The starting design was an antibody Fv, a paired heavy and light variable domain, modelled against a bacterial DUF4160 domain-containing protein. The structures and effects described here are a structural model's predictions, plausible but never checked by experiment.

Target sequence: MPFELKIPPPWRSQGWKVKVRDRERVEPPHVTILHKTTAWRLELRGGEFLDREPDPGRVPHQVIDWVRQNIEVFRSNWDRMYPENPLASRRPDCEDDESQEK

Starting design: VH: EVQLVQSGAEVKKPGESLRISCKGSGYTFTSNAIEWVRQMPGKGLEWMGDILPFNSKTTYSPSFQGHVTISADKSISTAYLQWSSLKASDTAMYYCARYLYTDDGLDVYWGQGTLVTVSS VL: DIVMTQTPLSLPVTPGEPASISCKSSQSLLYPNSNINDLTWYLQKPGQSPQLLIYWASNRASGVPDRFSGSGSGTDFTLKISRVEAEDVGVYYCQNTLQAPKTFGQGTKLEIK

Predicted structure:
């Protein structure tokens, strides 16, 4: 199941959607911003766009800000949906996230 | 109830360092940008900059770039404004603010302000 | 930087009368491909932190009386108070909230005469 955090009005009623899609393979962890048939990928480590095309300038700044302000929600859901490609960063002295039960 | 609580008033001399704080309480769900605003005595509001706590990315007004440092500790929902060497012209009220954009529209939460007095 | 210019800077009013404050930006505050302007109005009452009045040029914030209204688009914006009350005294600011630096207007001091 894809994860969606619904962007508030007015952008929601204008067709803007923000999702962690459920069919991403081993891609950089990202959230997808959708408007009509256009999709932009914003990576979850630094909150920056992955692609130059489509032009990120077409995305309203408030939509971008809202995604970044809620980035922790998207990060958590990415890790839940893609346990074999998690975003959770390894601490400098930590070898393996799966071993945190030690 | 969402609140931003700032550290107490400061009286300092030119050349001293200072760090003031802005702590959010009453929320546990998302980290939002924390904004800093200066108001010199008898003057208007000036946007200083902001920080996005999850990655510590800051944006500064050109007027304040290099003069102050904005930082945050997202684990305790606290933002900081810091000077390495205060000037008398830094005498002002300093506010932090946080925007919250939800289905109910937009709200802005302001701290109570921190008065910084720098005099010889 | 987007320069925000408020007029008037001082606004004495009689209670019960209307008031109007102009805010002009040096660049459009309109989001591309929309009719949404990211212009914010605040009131700072004497001795208090600023409080939000209007967001996106025309949306009243929660708890703001309907005697306050915002209008305008692009570079020209107006805050109106249909009937001024004593508690409306303070300094009104517009702010560019479209892009950093998120500059404020100079402020309009509303006073009861």

Residues are numbered sequentially along each chain, not by an antibody numbering scheme.

Heavy Tyr101, in CDR-H3, lay against target Ile7, Pro8, Pro9, Trp11, Gln62 and Trp66 and hydrogen-bonded to the backbone of the prolines. Nearby, heavy Asp103 formed a salt bridge with target Arg12. In CDR-H2, heavy Leu52 rested on target Arg68, heavy Phe54 covered target Gly46, Gly47 and Ile71, and heavy Lys57 paired with target Glu48. The light chain, through Tyr31, Ser34, Ile36 and Trp56, met the target around Pro9 to Trp11 and Pro60 to Gln62.

## Variant 1: heavy Tyr101Arg

Heavy Tyr101Arg made the modelled interaction much weaker than in the starting design. The tyrosine had occupied a largely nonpolar patch including target Ile7, Trp11 and Trp66, whereas the arginine variant could not be placed reliably on the target. A flexible, charged side chain was probably a poor replacement for a ring among those residues.

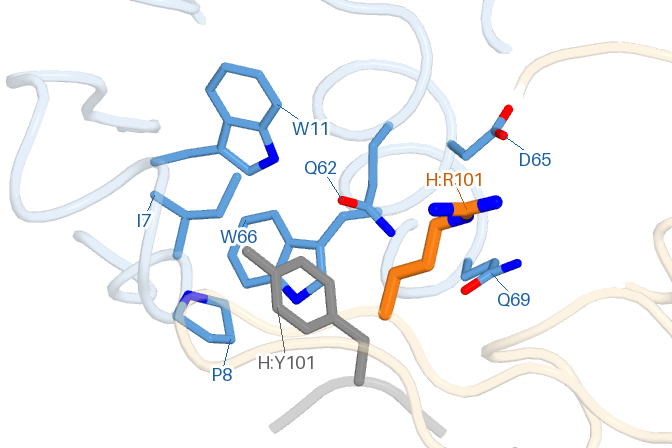
Heavy Tyr101Arg is laid onto the earlier pose near target Ile7, Trp11 and Trp66, with the old side chain gray, the new one orange and target residues blue. Throughout, dashed lines are the polar contacts of just the one model drawn; the discussion ignores those that don't recur across predictions.

## Variant 2: heavy Ser31Arg, heavy Tyr101Gly and light Tyr31Phe

With heavy Ser31Arg, heavy Tyr101Gly and light Tyr31Phe together, predicted affinity was far lower. No dependable binding arrangement emerged. Heavy Ser31 had only grazed target Gln69, while both tyrosines had packed against target Trp11. Removing the whole side chain at heavy 101 is a plausible cause, but the substitutions cannot be judged separately.

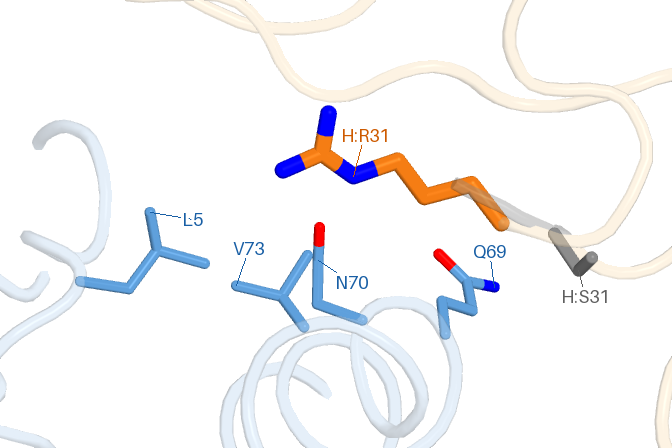
Heavy Ser31Arg is laid onto the earlier pose near target Gln69, Asn70 and Val73.

## Variant 3: heavy Leu106Ile

The modelled interaction weakened sharply with heavy Leu106Ile. This CDR-H3 leucine had made only glancing contact with target Gln62, yet the variant's position on the target became uncertain. Isoleucine branches closer to the backbone and might have disturbed the loop, but the contacts do not explain so large a loss.

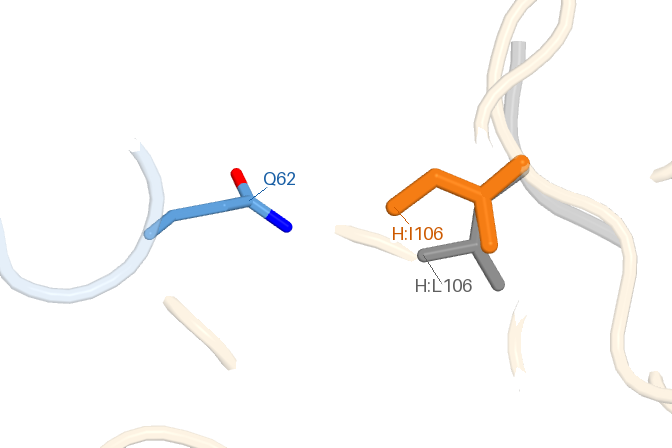
Heavy Leu106Ile is laid onto the earlier pose beside target Gln62.

## Variant 4: heavy Ala33Pro, heavy Asn55Asp and light Ser34Asn

Combining heavy Ala33Pro, heavy Asn55Asp and light Ser34Asn gave much lower predicted affinity. Heavy Ala33 had no consistent contact, heavy Asn55 had hydrogen-bonded to the backbone of target Gly46, and light Ser34 had touched target Trp11. The model found no convincing placement afterwards. Proline could have strained CDR-H1, and aspartate brought negative charge near target Glu48, but neither was tested alone.

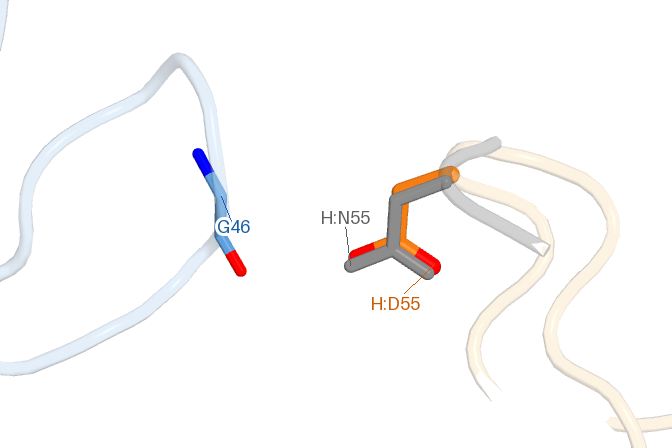
Heavy Asn55Asp is laid onto the earlier pose next to target Gly46.

## Variant 5: light Asp38Asn

Light Asp38Asn left the modelled interaction far weaker. The aspartate, in CDR-L1, had just brushed target Gln62, and with asparagine the complex had no well-defined arrangement. Since the side chains are nearly the same shape, the negative charge or its ability to accept hydrogen bonds may have mattered, although the old contact alone does not account for the result.

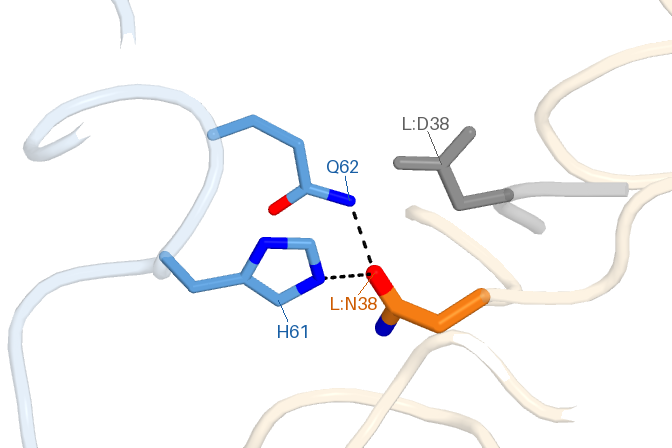
Light Asp38Asn is shown with target His61 and Gln62.

## Variant 6: light Tyr31Asn

Predicted affinity was lower with light Tyr31Asn. The tyrosine had spread across target Trp11, Pro60, His61 and Gln62, and a small amide probably could not cover that surface. The new contacts could not be established with any certainty. The starting design remained the running best.

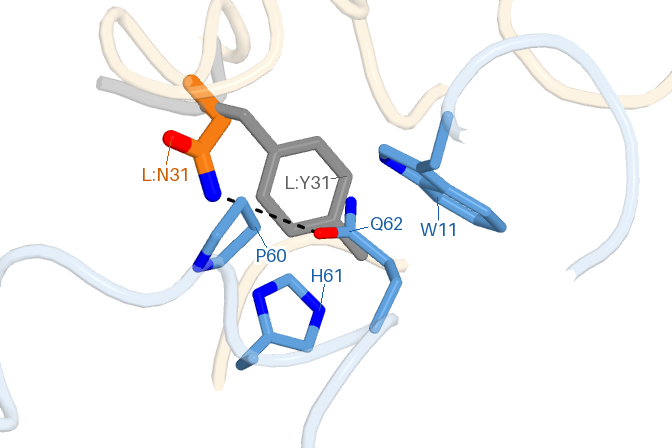
Light Tyr31Asn is shown among target Trp11, Pro60, His61 and Gln62.

## Variant 7: heavy Phe54Met, Tyr101Phe and Leu106Ile

Heavy Phe54Met, Tyr101Phe and Leu106Ile together strengthened the modelled interaction, and all three were carried into the new running best.

Heavy Met54 kept contact with target Gly46 and Ile71 but not Gly47. Without its hydroxyl, heavy Phe101 lost the hydrogen bonds to target Pro8 and Pro9. It lay instead along the helix bearing target Gln62, Asp65, Trp66 and Gln69, with a backbone hydrogen bond to Gln69. Heavy Ile106 still only skimmed target Gln62. Elsewhere, heavy Tyr99 gained packing and a hydrogen bond with target Asp65, while heavy Asp103 lost its salt bridge and light Ser34 left target Trp11.

CDR-H3 appears to have settled differently, though no single substitution can take the credit. Leu106Ile had been damaging alone, so its effect seems to depend on the accompanying residues.

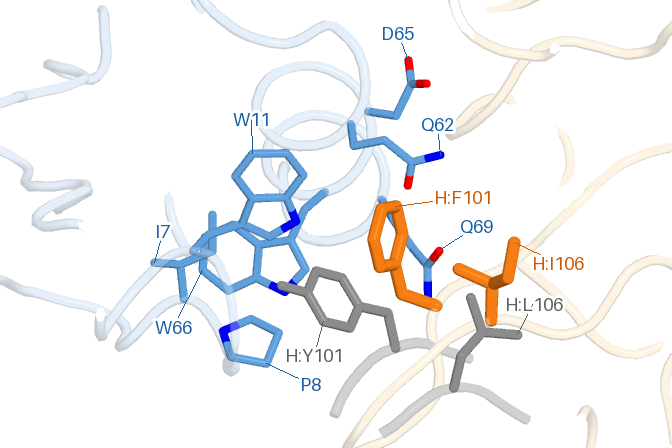
Heavy Tyr101Phe and Leu106Ile are shown with target Trp11, Gln62, Asp65, Trp66 and Gln69.

## Variant 8: heavy Leu100Lys

Heavy Leu100Lys raised predicted affinity and joined the running best. The leucine had packed against target Gln69, which the lysine hardly reached. Its neighbour heavy Phe101, however, traded packing on target Gln62, Asp65 and Gln69 for Ile7, Pro8 and Trp11. The benefit was therefore probably indirect: lysine tolerates solvent well and may have let the loop seat the ring against more hydrophobic partners.

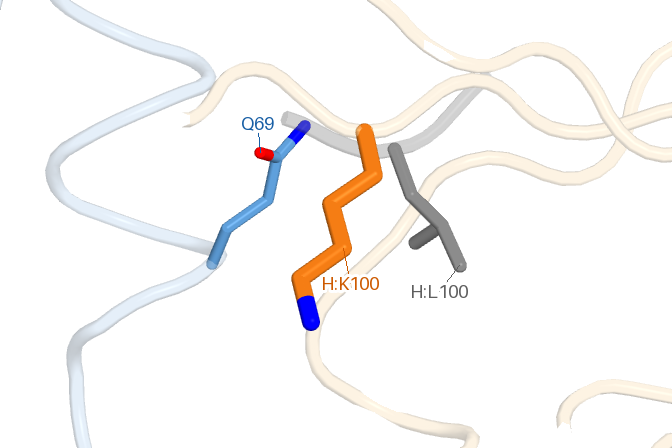
Heavy Leu100Lys is shown beside target Gln69.

## Variant 9: heavy Leu52Ala

Against this running best, heavy Leu52Ala produced a much weaker modelled interaction. Leucine had leaned on target Arg68, whereas alanine made no lasting contact. A new hydrogen bond from heavy Asn32 to target Gln69 did not compensate. Arginine has a nonpolar stem beneath its charged tip, and the leucine's bulk was likely needed to reach it.

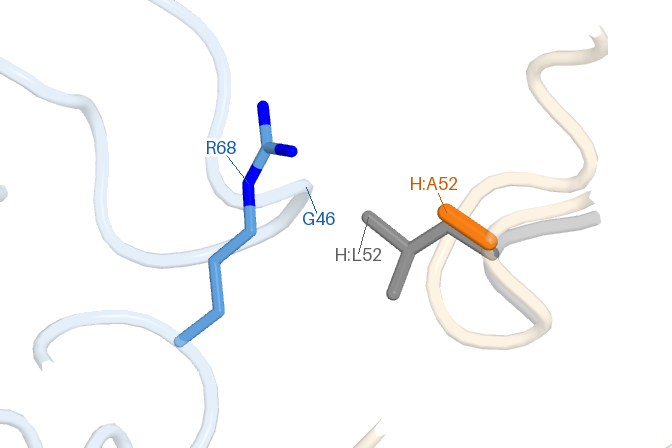
Heavy Leu52Ala is shown with target Gly46 and Arg68.

## Variant 10: light Tyr31Trp

Predicted affinity fell steeply with light Tyr31Trp. Tryptophan still covered target Trp11, Pro60 and His61 and added Val59, but it lost Gln62 and the hydrogen bond that tyrosine by now made to His61. Heavy Phe101 also moved off target Ile7 and Trp11 toward Gln62 and Asp65, and light Asn35 lost a hydrogen bond to target Gln14. Taken with the asparagine result, this suggests a site suited to tyrosine's size and hydroxyl.

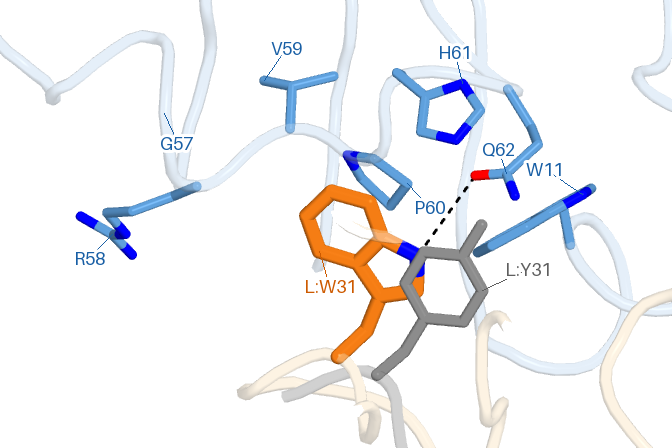
Light Tyr31Trp is shown with target Trp11, Val59, Pro60, His61 and Gln62.

## Variant 11: heavy Asn32Tyr

The modelled interaction became stronger with heavy Asn32Tyr, which was kept in the running best. Both residues at this CDR-H1 position packed against target Gln69, but a ring offers a broader, flatter face. Heavy Met54 also gained contact with target Arg68, and heavy Asp103 recovered its salt bridge to target Arg12. The tyrosine may thus have helped seat the surrounding loops.

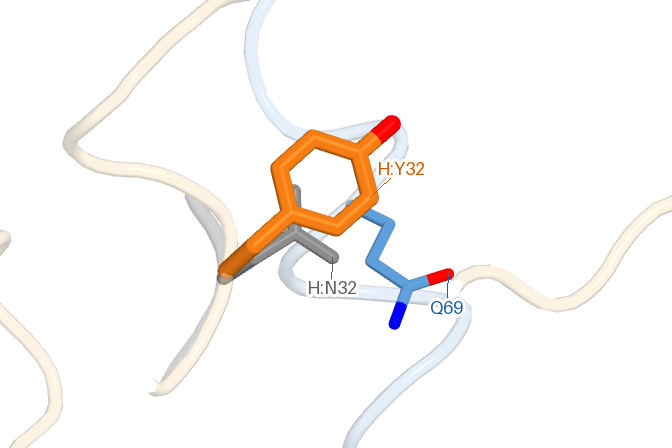
Heavy Asn32Tyr is shown next to target Gln69.

## Variant 12: heavy Met54Phe

Heavy Met54Phe, a return to the starting residue, lowered predicted affinity. Phenylalanine kept methionine's contacts with target Gly46, Arg68 and Ile71 and added Gly47. However, heavy Ser31 lost a hydrogen bond to the backbone of target Arg68, heavy Tyr99 lost its backbone bond to target Gln69, and heavy Lys57 came close to the like charge of Arg68. The rigid ring probably fitted only at its neighbours' expense, where flexible methionine could adapt.

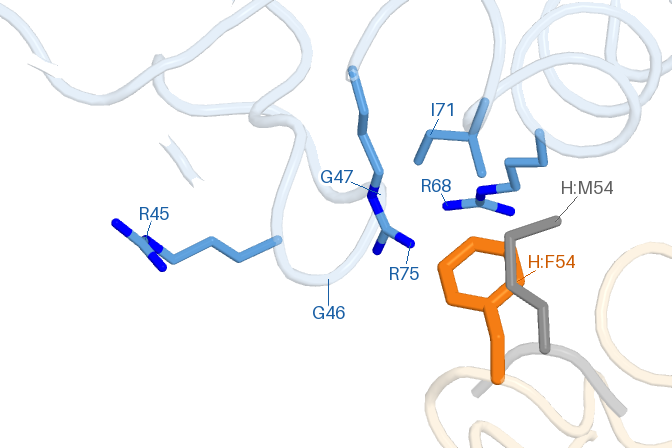
Heavy Met54Phe is shown with target Gly46, Gly47, Arg68 and Ile71.

## Variant 13: heavy Tyr32Ala

With heavy Tyr32Ala, the modelled interaction was far weaker. Alanine still touched target Gln69, but the bond from heavy Ser31 to the target Arg68 backbone disappeared. Heavy Phe101 slid from target Pro8 and Trp11 toward Asp65 and Gln69. This suggests that the tyrosine's bulk had supported the geometry around it.

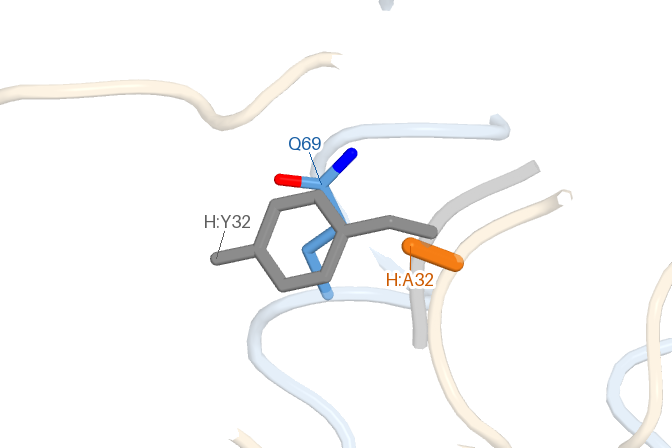
Heavy Tyr32Ala is shown beside target Gln69.

## Variant 14: heavy Tyr32Lys

Heavy Tyr32Lys brought a large drop in predicted affinity. Lysine also packed against target Gln69, yet heavy Ser31 lost its bond to target Arg68 and heavy Tyr99 its backbone bond to Gln69. A long, charged chain apparently could not give the support of a ring.

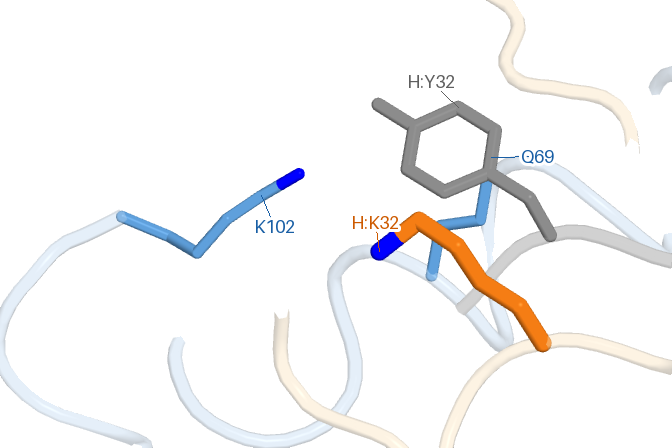
Heavy Tyr32Lys is shown with target Gln69 and Lys102.

## Variant 15: light Asn35His

Light Asn35His left predicted affinity essentially unchanged and was not kept. The asparagine's hydrogen bond to target Gln14 gave way to a faint touch, and light Leu98 lost a backbone hydrogen bond to target His61. These bonds seem to have contributed little, or their loss was offset in a way the contacts do not show.

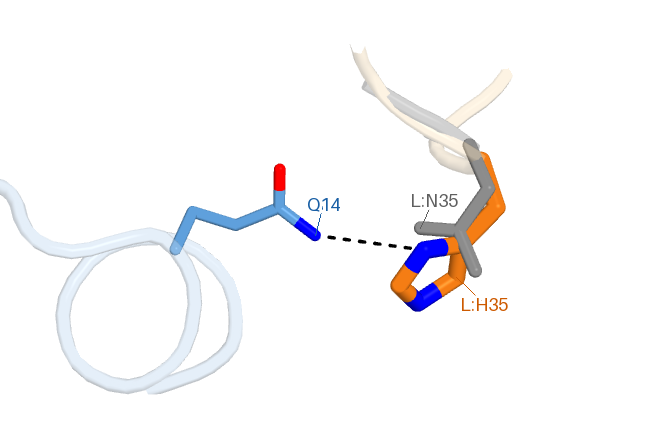
Light Asn35His is shown next to target Gln14.

## Variant 16: heavy Met54Ser

Heavy Met54Ser weakened the modelled interaction. Serine hydrogen-bonded to the backbone of target Gly46 but gave up methionine's packing on Gly46, Arg68 and Ile71. The bond from heavy Ser31 to target Arg68 was lost too. Alongside the phenylalanine result, this points to a site that prefers a pliable, nonpolar side chain of some length.

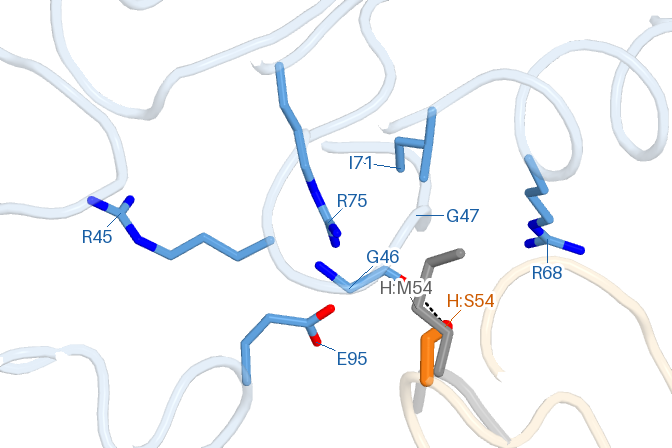
Heavy Met54Ser is shown with target Gly46, Arg68 and Ile71.

## Variant 17: heavy Tyr32Arg

Predicted affinity was much lower with heavy Tyr32Arg. Arginine packed against target Gln69 and added a hydrogen bond to it, but heavy Ser31 lost its bond to target Arg68, and heavy Tyr99 came away from target Asp65. As with lysine, keeping the local contact seemingly mattered less than preserving the neighbouring ones.

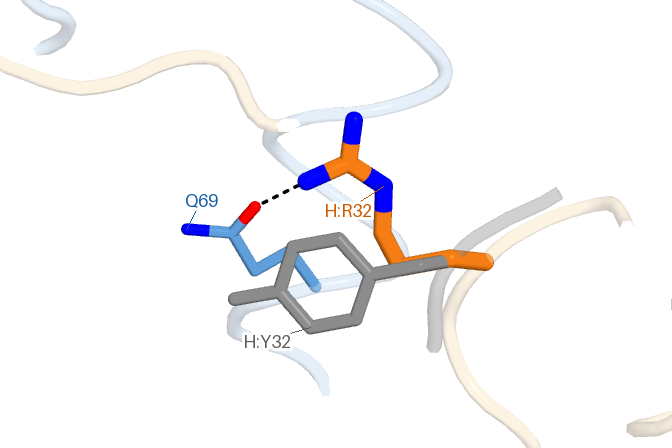
Heavy Tyr32Arg is shown beside target Gln69.

## The final design

The best design overall was variant 11, carrying heavy Asn32Tyr, Phe54Met, Leu100Lys, Tyr101Phe and Leu106Ile, with the light chain unchanged. Its predicted affinity was far higher than the starting design's, and its modelled interface was well defined.

Final design: VH: EVQLVQSGAEVKKPGESLRISCKGSGYTFTSYAIEWVRQMPGKGLEWMGDILPMNSKTTYSPSFQGHVTISADKSISTAYLQWSSLKASDTAMYYCARYKFTDDGIDVYWGQGTLVTVSS VL: DIVMTQTPLSLPVTPGEPASISCKSSQSLLYPNSNINDLTWYLQKPGQSPQLLIYWASNRASGVPDRFSGSGSGTDFTLKISRVEAEDVGVYYCQNTLQAPKTFGQGTKLEIK

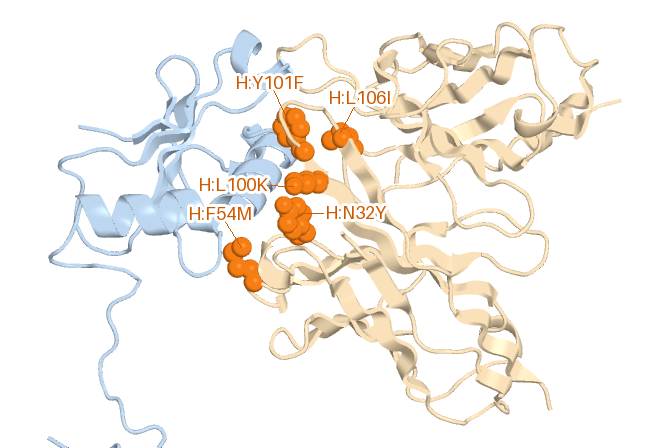
The whole final complex is shown with the target pale blue, the binder pale orange and the side chains that differ from the start as orange spheres.

## What this target wants from a binder

The predictions favor an aromatic ring at heavy 101, phenylalanine in the best design, against target Ile7, Pro8, Trp11 and Trp66. Lysine was preferred to leucine beside it at heavy 100. Along the target helix from Asp65 to Ile71, they favor tyrosine at heavy 32 on Gln69, leucine at heavy 52 on Arg68, and methionine at heavy 54 between Gly46, Arg68 and Ile71. On the light chain they favor Tyr31, against target Trp11, Pro60 and His61, and Asp38, which ended up hydrogen-bonded to His61.

Polar contacts surrounded this packing. Heavy Ser31 and Tyr99 hydrogen-bonded to the helix, and heavy Lys57 and Asp103 paired with target Glu48 and Arg12, although none of these was tested by a single substitution.

The predictions argue against arginine at heavy 101, small or positively charged residues at heavy 32, shortening heavy 52 or 54, a rigid ring at heavy 54, asparagine or tryptophan at light 31, and asparagine at light 38. They also argue against valuing a new contact in isolation, since several substitutions gained one while dislodging others and lowering predicted affinity.